# Varying a minibinder against a Dyadobacter nucleotidyltransferase

The target is a nucleotidyltransferase from Dyadobacter.

Target sequence: MNKLEMYKEAIVKLCRAHKVKSLYAFGSVLTDRFDADSDIDLIVDFTPMQVEDYADNYFDFKFSLQDIFKRPVDLLEEKAIKNPYFLQNINKQKQLVYGQ

Starting minibinder: DEEEELLAQMTPEEIEEDRRIFRAMFRKFLPVLMRLARQRGMNRREFRRFLREAEGLFLIIVRMHFPALYREYARFTRREFRRLM

The two are predicted to dock like this:
Amino acid sequence: MNKLEMYKEAIVKLCRAHKVKSLYAFGSVLTDRFDADSDIDLIVDFTPMQVEDYADNYFDFKFSLQDIFKRPVDLLEEKAIKNPYFLQNINKQKQLVYGQ
Amino acid sequence: DEEEELLAQMTPEEIEEDRRIFRAMFRKFLPVLMRLARQRGMNRREFRRFLREAEGLFLIIVRMHFPALYREYARFTRREFRRLM
Repeated sequence: MNKLEMYKEAIVKLCRAHKVKSLYAFGSVLTDRFDADSDIDLIVDFTPMQVEDYADNYFDFKFSLQDIFKRPVDLLEEKAIKNPYFLQNINKQKQLVYGQ
Repeated sequence: DEEEELLAQMTPEEIEEDRRIFRAMFRKFLPVLMRLARQRGMNRREFRRFLREAEGLFLIIVRMHFPALYREYARFTRREFRRLM
């Protein structure tokens, strides 16, 4: 059972509380190369919110996830990904954690 | 320059509103950082590392939402974070 499955209920509750539209995992957390030194790689898309609230919502979500996983979480905003080859590669390998 | 082009398309009123929204986001964000650091009992070294990471991520958010005045806001943000360290 991987870390995503182990904490699924807690992750879903956090997503609901932080205006998350979709959350995907990618990278080593989805493979048997995942170990004690591995970060958790996630991509988030938020539902619309006032810009004034964006930074505090983002950081509270990121750090709450780090509390769950007990390790660093690399949280990427989907709209901020500019490299099309990186995005294409992730889209082939990513796993849905929350939303659609 | 992309920033220059975006800025040229803005009225003085739009520029002032952009600044107001940026300052509101910064003012809401800073207490969240302080709360997170306090809750985790960070020592001085941990706090400085936390602030460096937070500054970098915040500047990504600023570039995404406030591209026309990014250089001004980045200068402000770096100065404010330096004062906290």

Every structure and effect on binding described here is a model's best guess, computed rather than measured.

## 1. R20K

The R20K variant is predicted to bind about as well as the baseline, the best design so far, which here is the starting one. R20, on binder helix 2, only grazes the target's E52, and lysine keeps the charge without making any lasting contact. We stay with arginine.

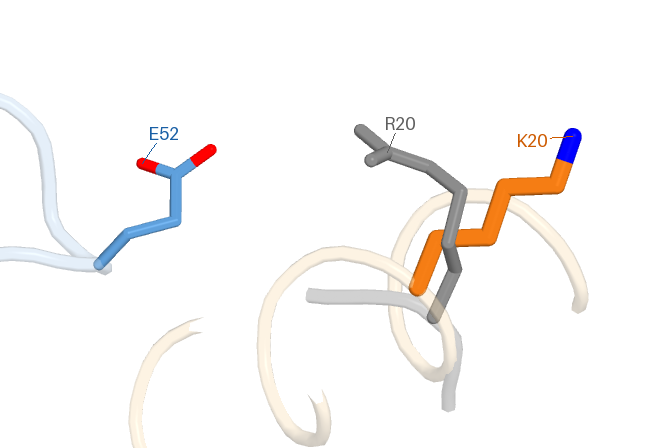
R20K beside target E52, with the old side chain in gray, the new one in orange and target residues in blue. Dashes in these pictures mark polar contacts in a single prediction; the description keeps to bonds found in a majority of the models.

## 2. I61L

With I61L in place, predicted binding stays level. On binder helix 3, I61 rests against the target's Y54, A55 and Y58. Leucine, equal in size but differently branched, reaches only Y54, and the binder's H65 loses its hold on that ring. The thinner packing carries no evident cost, but isoleucine stays.

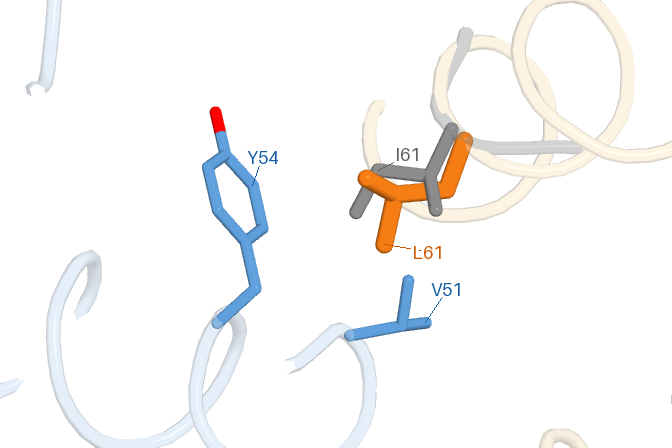
I61L with target V51 and Y54, the old binder superimposed on the new pose.

## 3. V32K

For V32K, the model gives greatly improved binding. Valine on helix 2 lies against the target's D56, with no charge to offer an acidic patch. Lysine keeps that contact and reaches on to form a salt bridge with target D60. The charge match probably explains the gain, outweighing the lost contact between binder K28 and target E52. V32K enters the baseline.

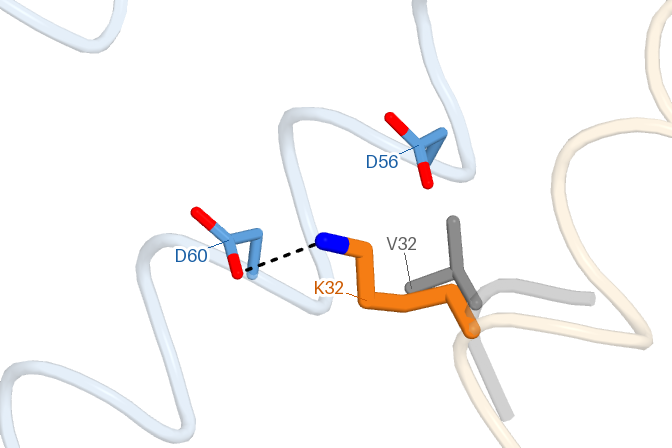
V32K with target D56 and D60.

## 4. M64L

The complex bearing M64L is predicted to be far looser than the baseline's. M64, on helix 3, stretches across the target's Y54, E77 and A80. The shorter, branched leucine leaves these and touches target K79 instead, while binder A24 parts from target E52. In this background, methionine's flexible reach seems to matter, and we keep it.

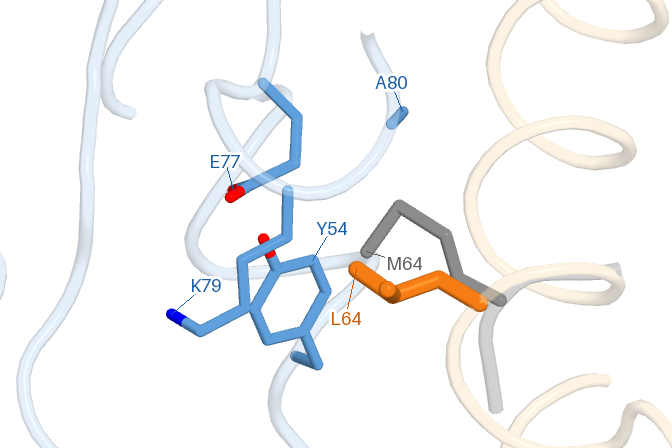
M64L among target Y54, E77, K79 and A80.

## 5. M64F

M64F also falls far below the baseline in the predictions. Like leucine, phenylalanine gives up the target's Y54, E77 and A80 for K79. Extra hydrophobic bulk is no remedy, which suggests that shape matters here: a rigid ring may be unable to follow methionine's path.

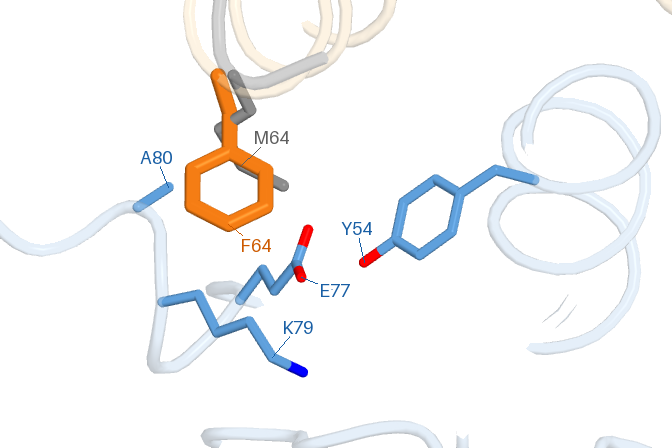
M64F among target Y54, E77, K79 and A80.

## 6. R40V

The R40V variant is a weaker predicted binder than the baseline. In the baseline, R40 on helix 2 leans on the target's F63, whereas valine makes no sustained contact. Binder K28 picks up target D56, but that does not compensate. Arginine's length, and perhaps its charge near the target's D67, appears useful, so it stays.

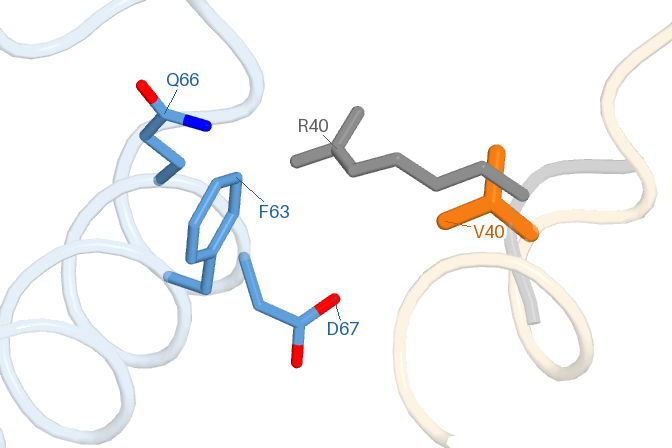
R40V with target F63, Q66 and D67.

## 7. F29Y

With F29Y in place, predicted binding drops sharply. F29, on helix 2, sits against the target's hydrophobic A55 and F59. Tyrosine instead lies by target E52 and D56, hydrogen bonding to the E52 backbone, and the binder settles in a different position. Its I21 and A24 lose their target contacts, while new ones appear, including binder M42 with target F63 and binder R49 with target D39. The hydroxyl probably cannot be buried where the plain ring sits, so F29 remains.

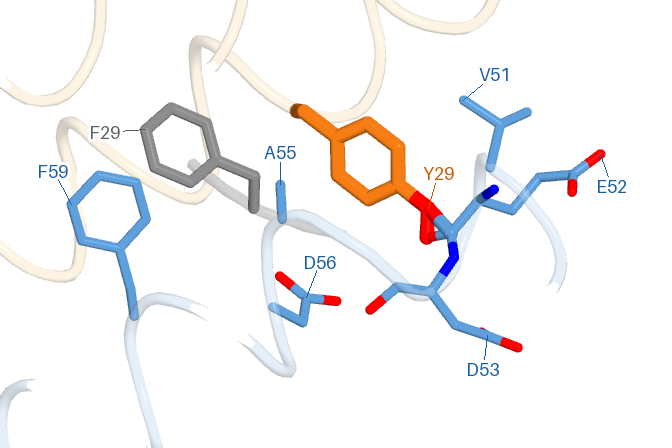
F29Y with target V51, E52, D53, A55, D56 and F59.

## 8. K28R

For K28R, the model gives severely impaired binding. K28 on helix 2 forms a salt bridge with the target's D53, and arginine bridges to D56 as well. That looks attractive, but binder A24 comes away from target E52, and binder A54 from target F59. The bulkier guanidinium may disturb how the helices sit, though the contacts do not fully explain so large a loss. We keep lysine.

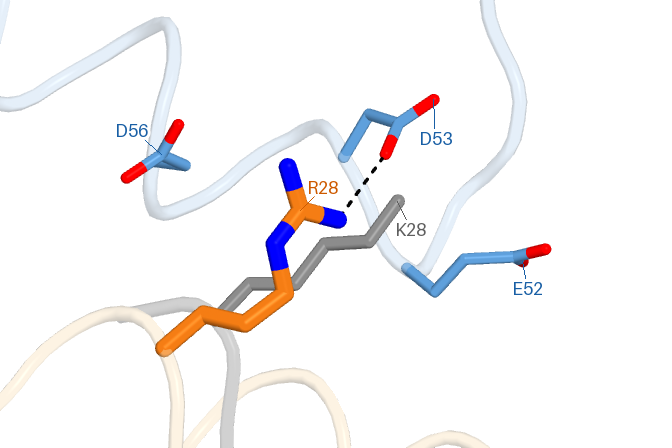
K28R with target E52, D53 and D56.

## 9. I21M

The complex bearing I21M is likely no different in strength from the baseline's. I21 on helix 2 touches the target's V51 and E52, and methionine retains only V51. Binder A24 also leaves E52, while binder K28 nestles against target D53 and D56, and binder L36 meets target F59. The gains and losses seem to cancel, and the change is not kept.

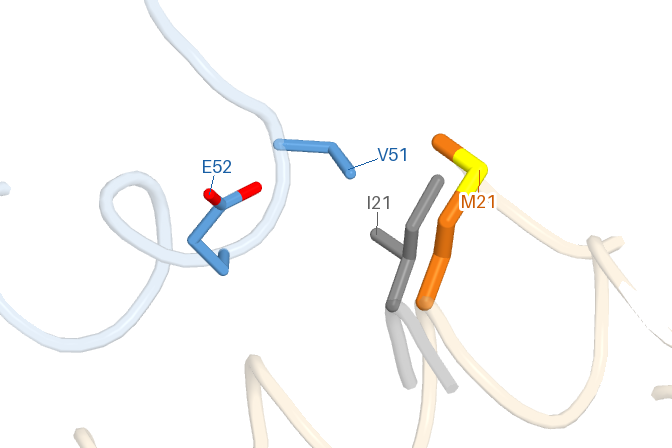
I21M with target V51 and E52.

## 10. L36R

L36R outperforms the baseline in the predictions. Leucine on helix 2 covers the target's F63. Arginine still does so, and adds a salt bridge with target D67, so it seems well suited to an aromatic ring with an acid beside it. Binder L33 now meets F63 and binder F58 meets target F59, although binder K32 lets go of target D60. The baseline becomes V32K+L36R.

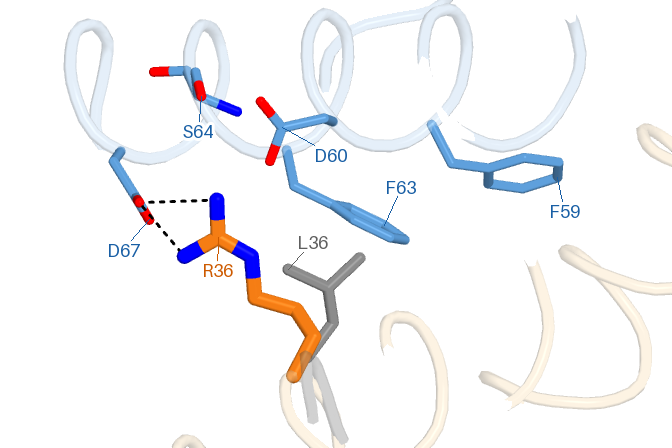
L36R with target F59, D60, F63 and D67.

## 11. F58P

The F58P variant is predicted to bind far more weakly than the baseline. F58, on helix 3, lies against the target's A55 and F59. With proline, the model cannot place the binder reliably, so there are no new contacts to interpret. Proline removes the ring and a backbone hydrogen bond donor, probably damaging both the packing and the helix. F58 stays.

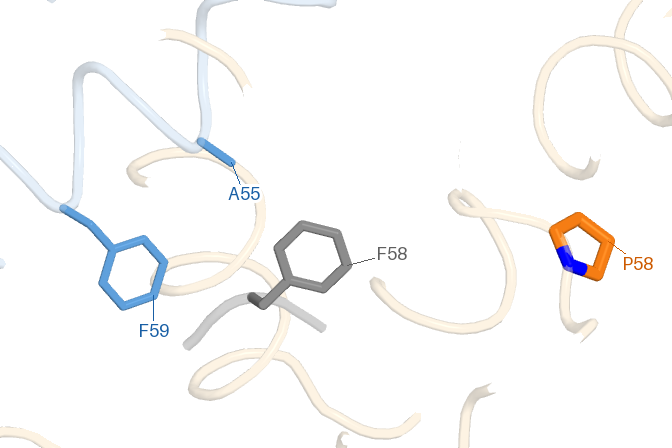
F58P with target A55 and F59, the variant superimposed on the earlier design's pose.

## 12. I60M

With I60M in place, predicted binding holds steady. I60 on helix 3 only brushes the target's A80, while the longer methionine settles against both Y58 and A80. Extra contact at this margin apparently buys little, and the baseline keeps isoleucine.

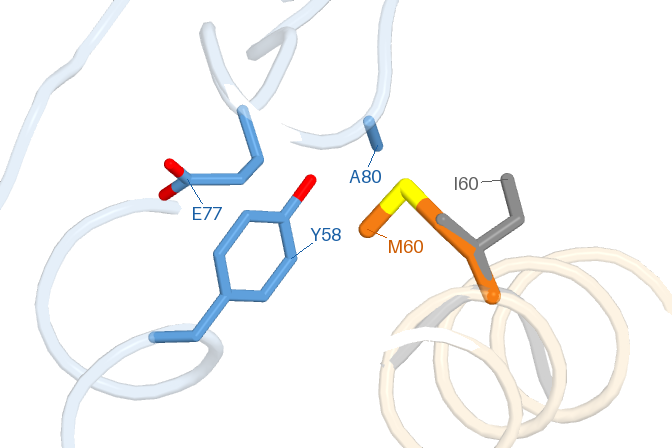
I60M with target Y58, E77 and A80.

## 13. L57E

For L57E, the model gives improved binding. Leucine on helix 3 touches the target's Y58, F59 and K62. Glutamate gives up Y58 but stays against F59 and K62, and forms a salt bridge with that lysine. On the other helix, binder K32 regains its bridge to target D60 and reaches target F63. Pairing with K62 plausibly drives the gain, and the baseline becomes V32K+L36R+L57E.

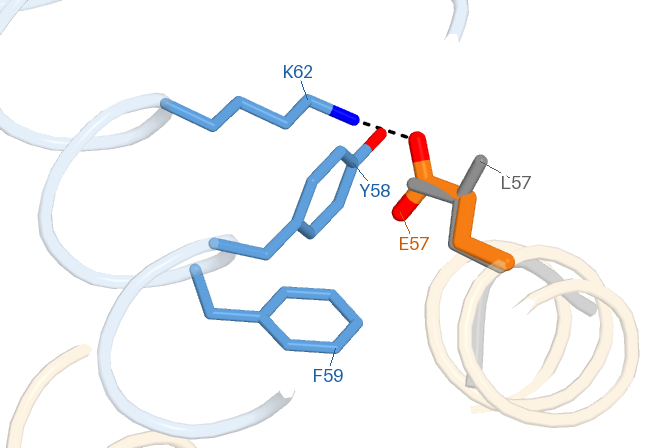
L57E with target Y58, F59 and K62.

## 14. M64L

On this baseline, the complex bearing M64L is predicted to be about as tight as with methionine. Leucine again trades the target's Y54 and A80 for K79, yet the heavy penalty of variant 4 is gone. M64 no longer touches target E77 in the baseline, so it may have less to lose, or L36R and L57E may have made the interface more forgiving. The contacts cannot settle which, and methionine stays.

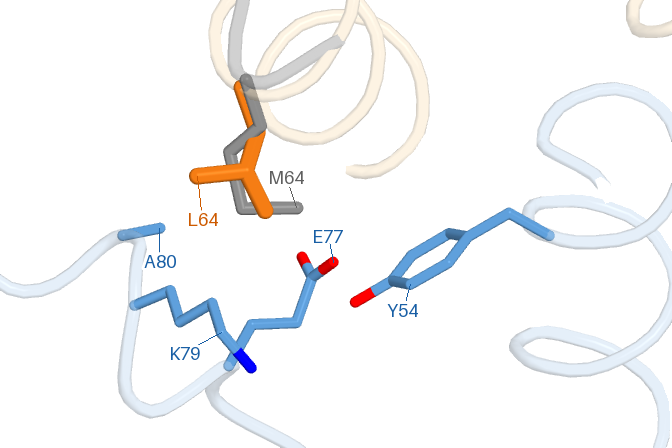
M64L in the newer background, with target Y54, E77, K79 and A80.

## 15. E57M

E57M underperforms the baseline in the predictions. Methionine lies against the target's Y58 and F59 but loses K62, salt bridge included. Binder K32 also loosens from target D60 and F63, and binder L33 from target F59. Both leucine and methionine fare worse than glutamate, which supports charge pairing as the advantage here. E57 is retained.

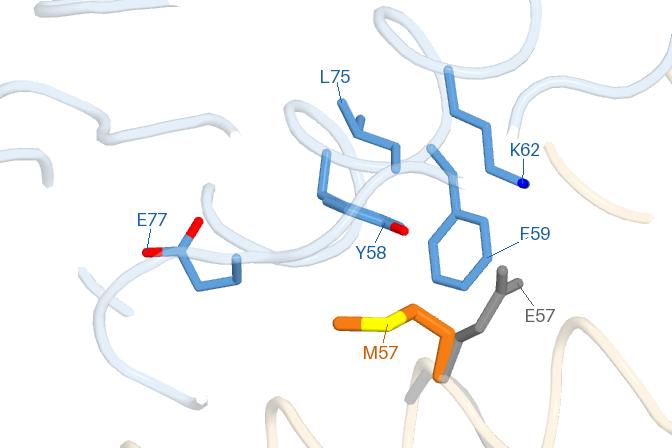
E57M with target Y58, F59 and K62.

## 16. K32I

The K32I variant is predicted to bind as well as the baseline. Isoleucine gives up lysine's salt bridges to the target's D56 and D60, and rests against D56, F59 and F63. Binder R20, I21 and A24 all lose target E52. Given lysine's large advantage over valine earlier, the tie suggests that, in this background, hydrophobic contact with the phenylalanines can stand in for charge. We keep lysine.

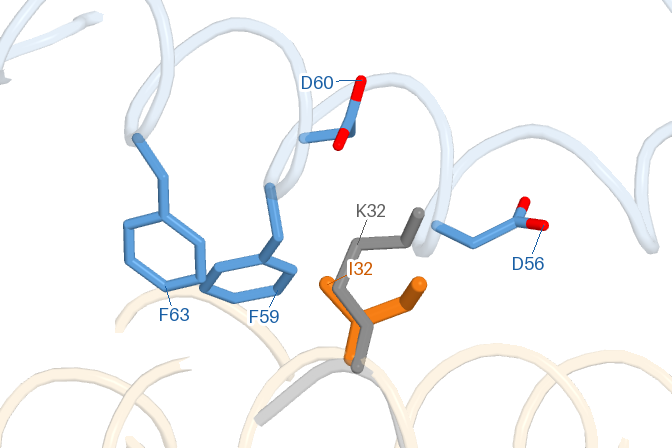
K32I with target D56, F59, D60 and F63.

## 17. I21A

With I21A in place, predicted binding is essentially unchanged. Alanine only skims the target's V51 and E52, where isoleucine made proper contact. Binder K32 also loses target F63, and binder L33 loses target F59. Since methionine was tolerated too, position 21 probably contributes little. The change is not adopted.

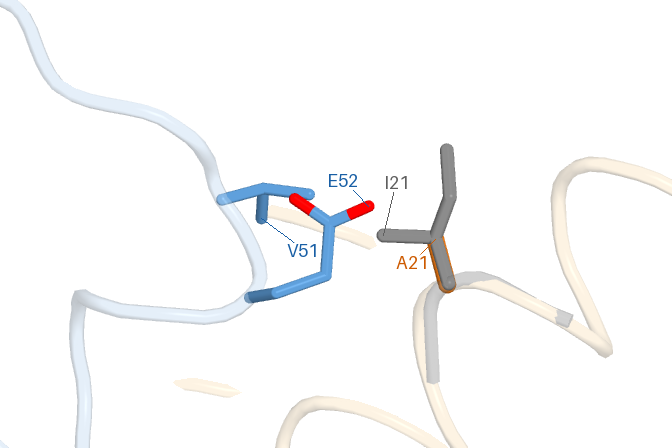
I21A with target V51 and E52.

## 18. M25F

For M25F, the model gives much weaker binding. M25 on helix 2 fits against the target's E52 and A55. Phenylalanine keeps these and adds V51, but its neighbors pay: binder R20 and A24 lose target E52, and binder I21 loses V51. The rigid ring may prop this end of the helix away from the surface, so methionine stays.

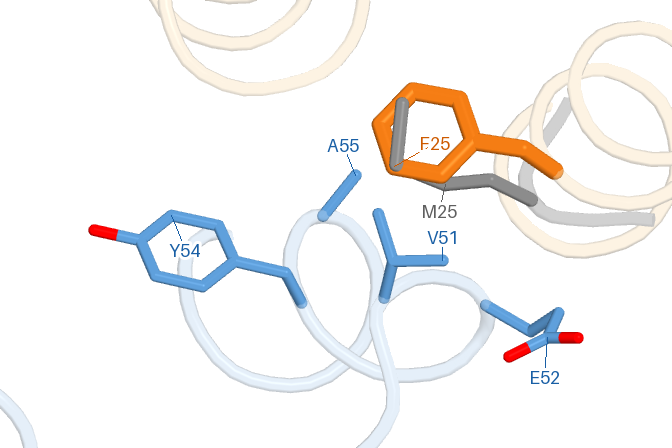
M25F with target V51, E52, Y54 and A55.

## What this target wants

The best design is V32K+L36R+L57E, predicted to bind far better than the start, with a confidently modelled interface.

Final sequence: DEEEELLAQMTPEEIEEDRRIFRAMFRKFLPKLMRRARQRGMNRREFRRFLREAEGEFLIIVRMHFPALYREYARFTRREFRRLM

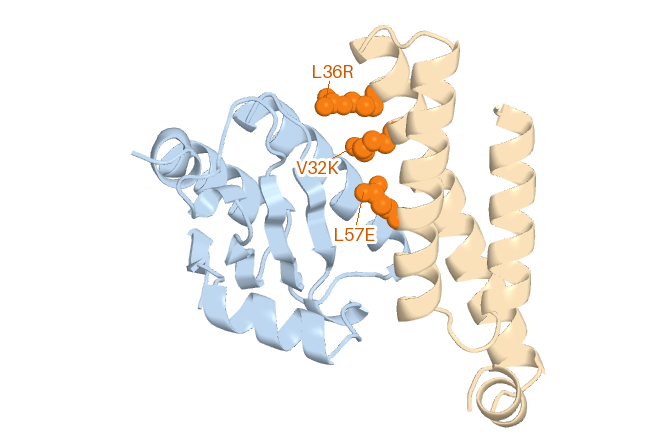
The final complex, with the target in pale blue, the binder in pale orange and the side chains that differ from the start as orange spheres.

The predictions favor a hydrophobic center laid over the target's A55, F59 and F63, with phenylalanine at binder positions 29 and 58, flexible methionine at 25, and support from L33, F50 and A54. Binder I61, M64 and H65 cover the target's Y54, with methionine the safest choice at 64, though its importance depends on the background.

Around that center, the model prefers long side chains that both lie against the surface and complement its charge. Binder K28 pairs with target D53, K32 with D56 and D60, R36 with D67, and E57 with K62. Isoleucine does as well at 32 in the final background. Arginine beats valine at 40 when tested, although it makes no clear contact in the final complex. Binder positions 20, 21, 60 and 61 tolerate the changes tried.

The predictions argue against a hydroxyl at 29, proline at 58, a phenyl ring at 25 or 64, arginine at 28 and a hydrophobic residue at 57. An added contact is not enough by itself: several variants gain one locally, lose others elsewhere, and are predicted to bind much more weakly.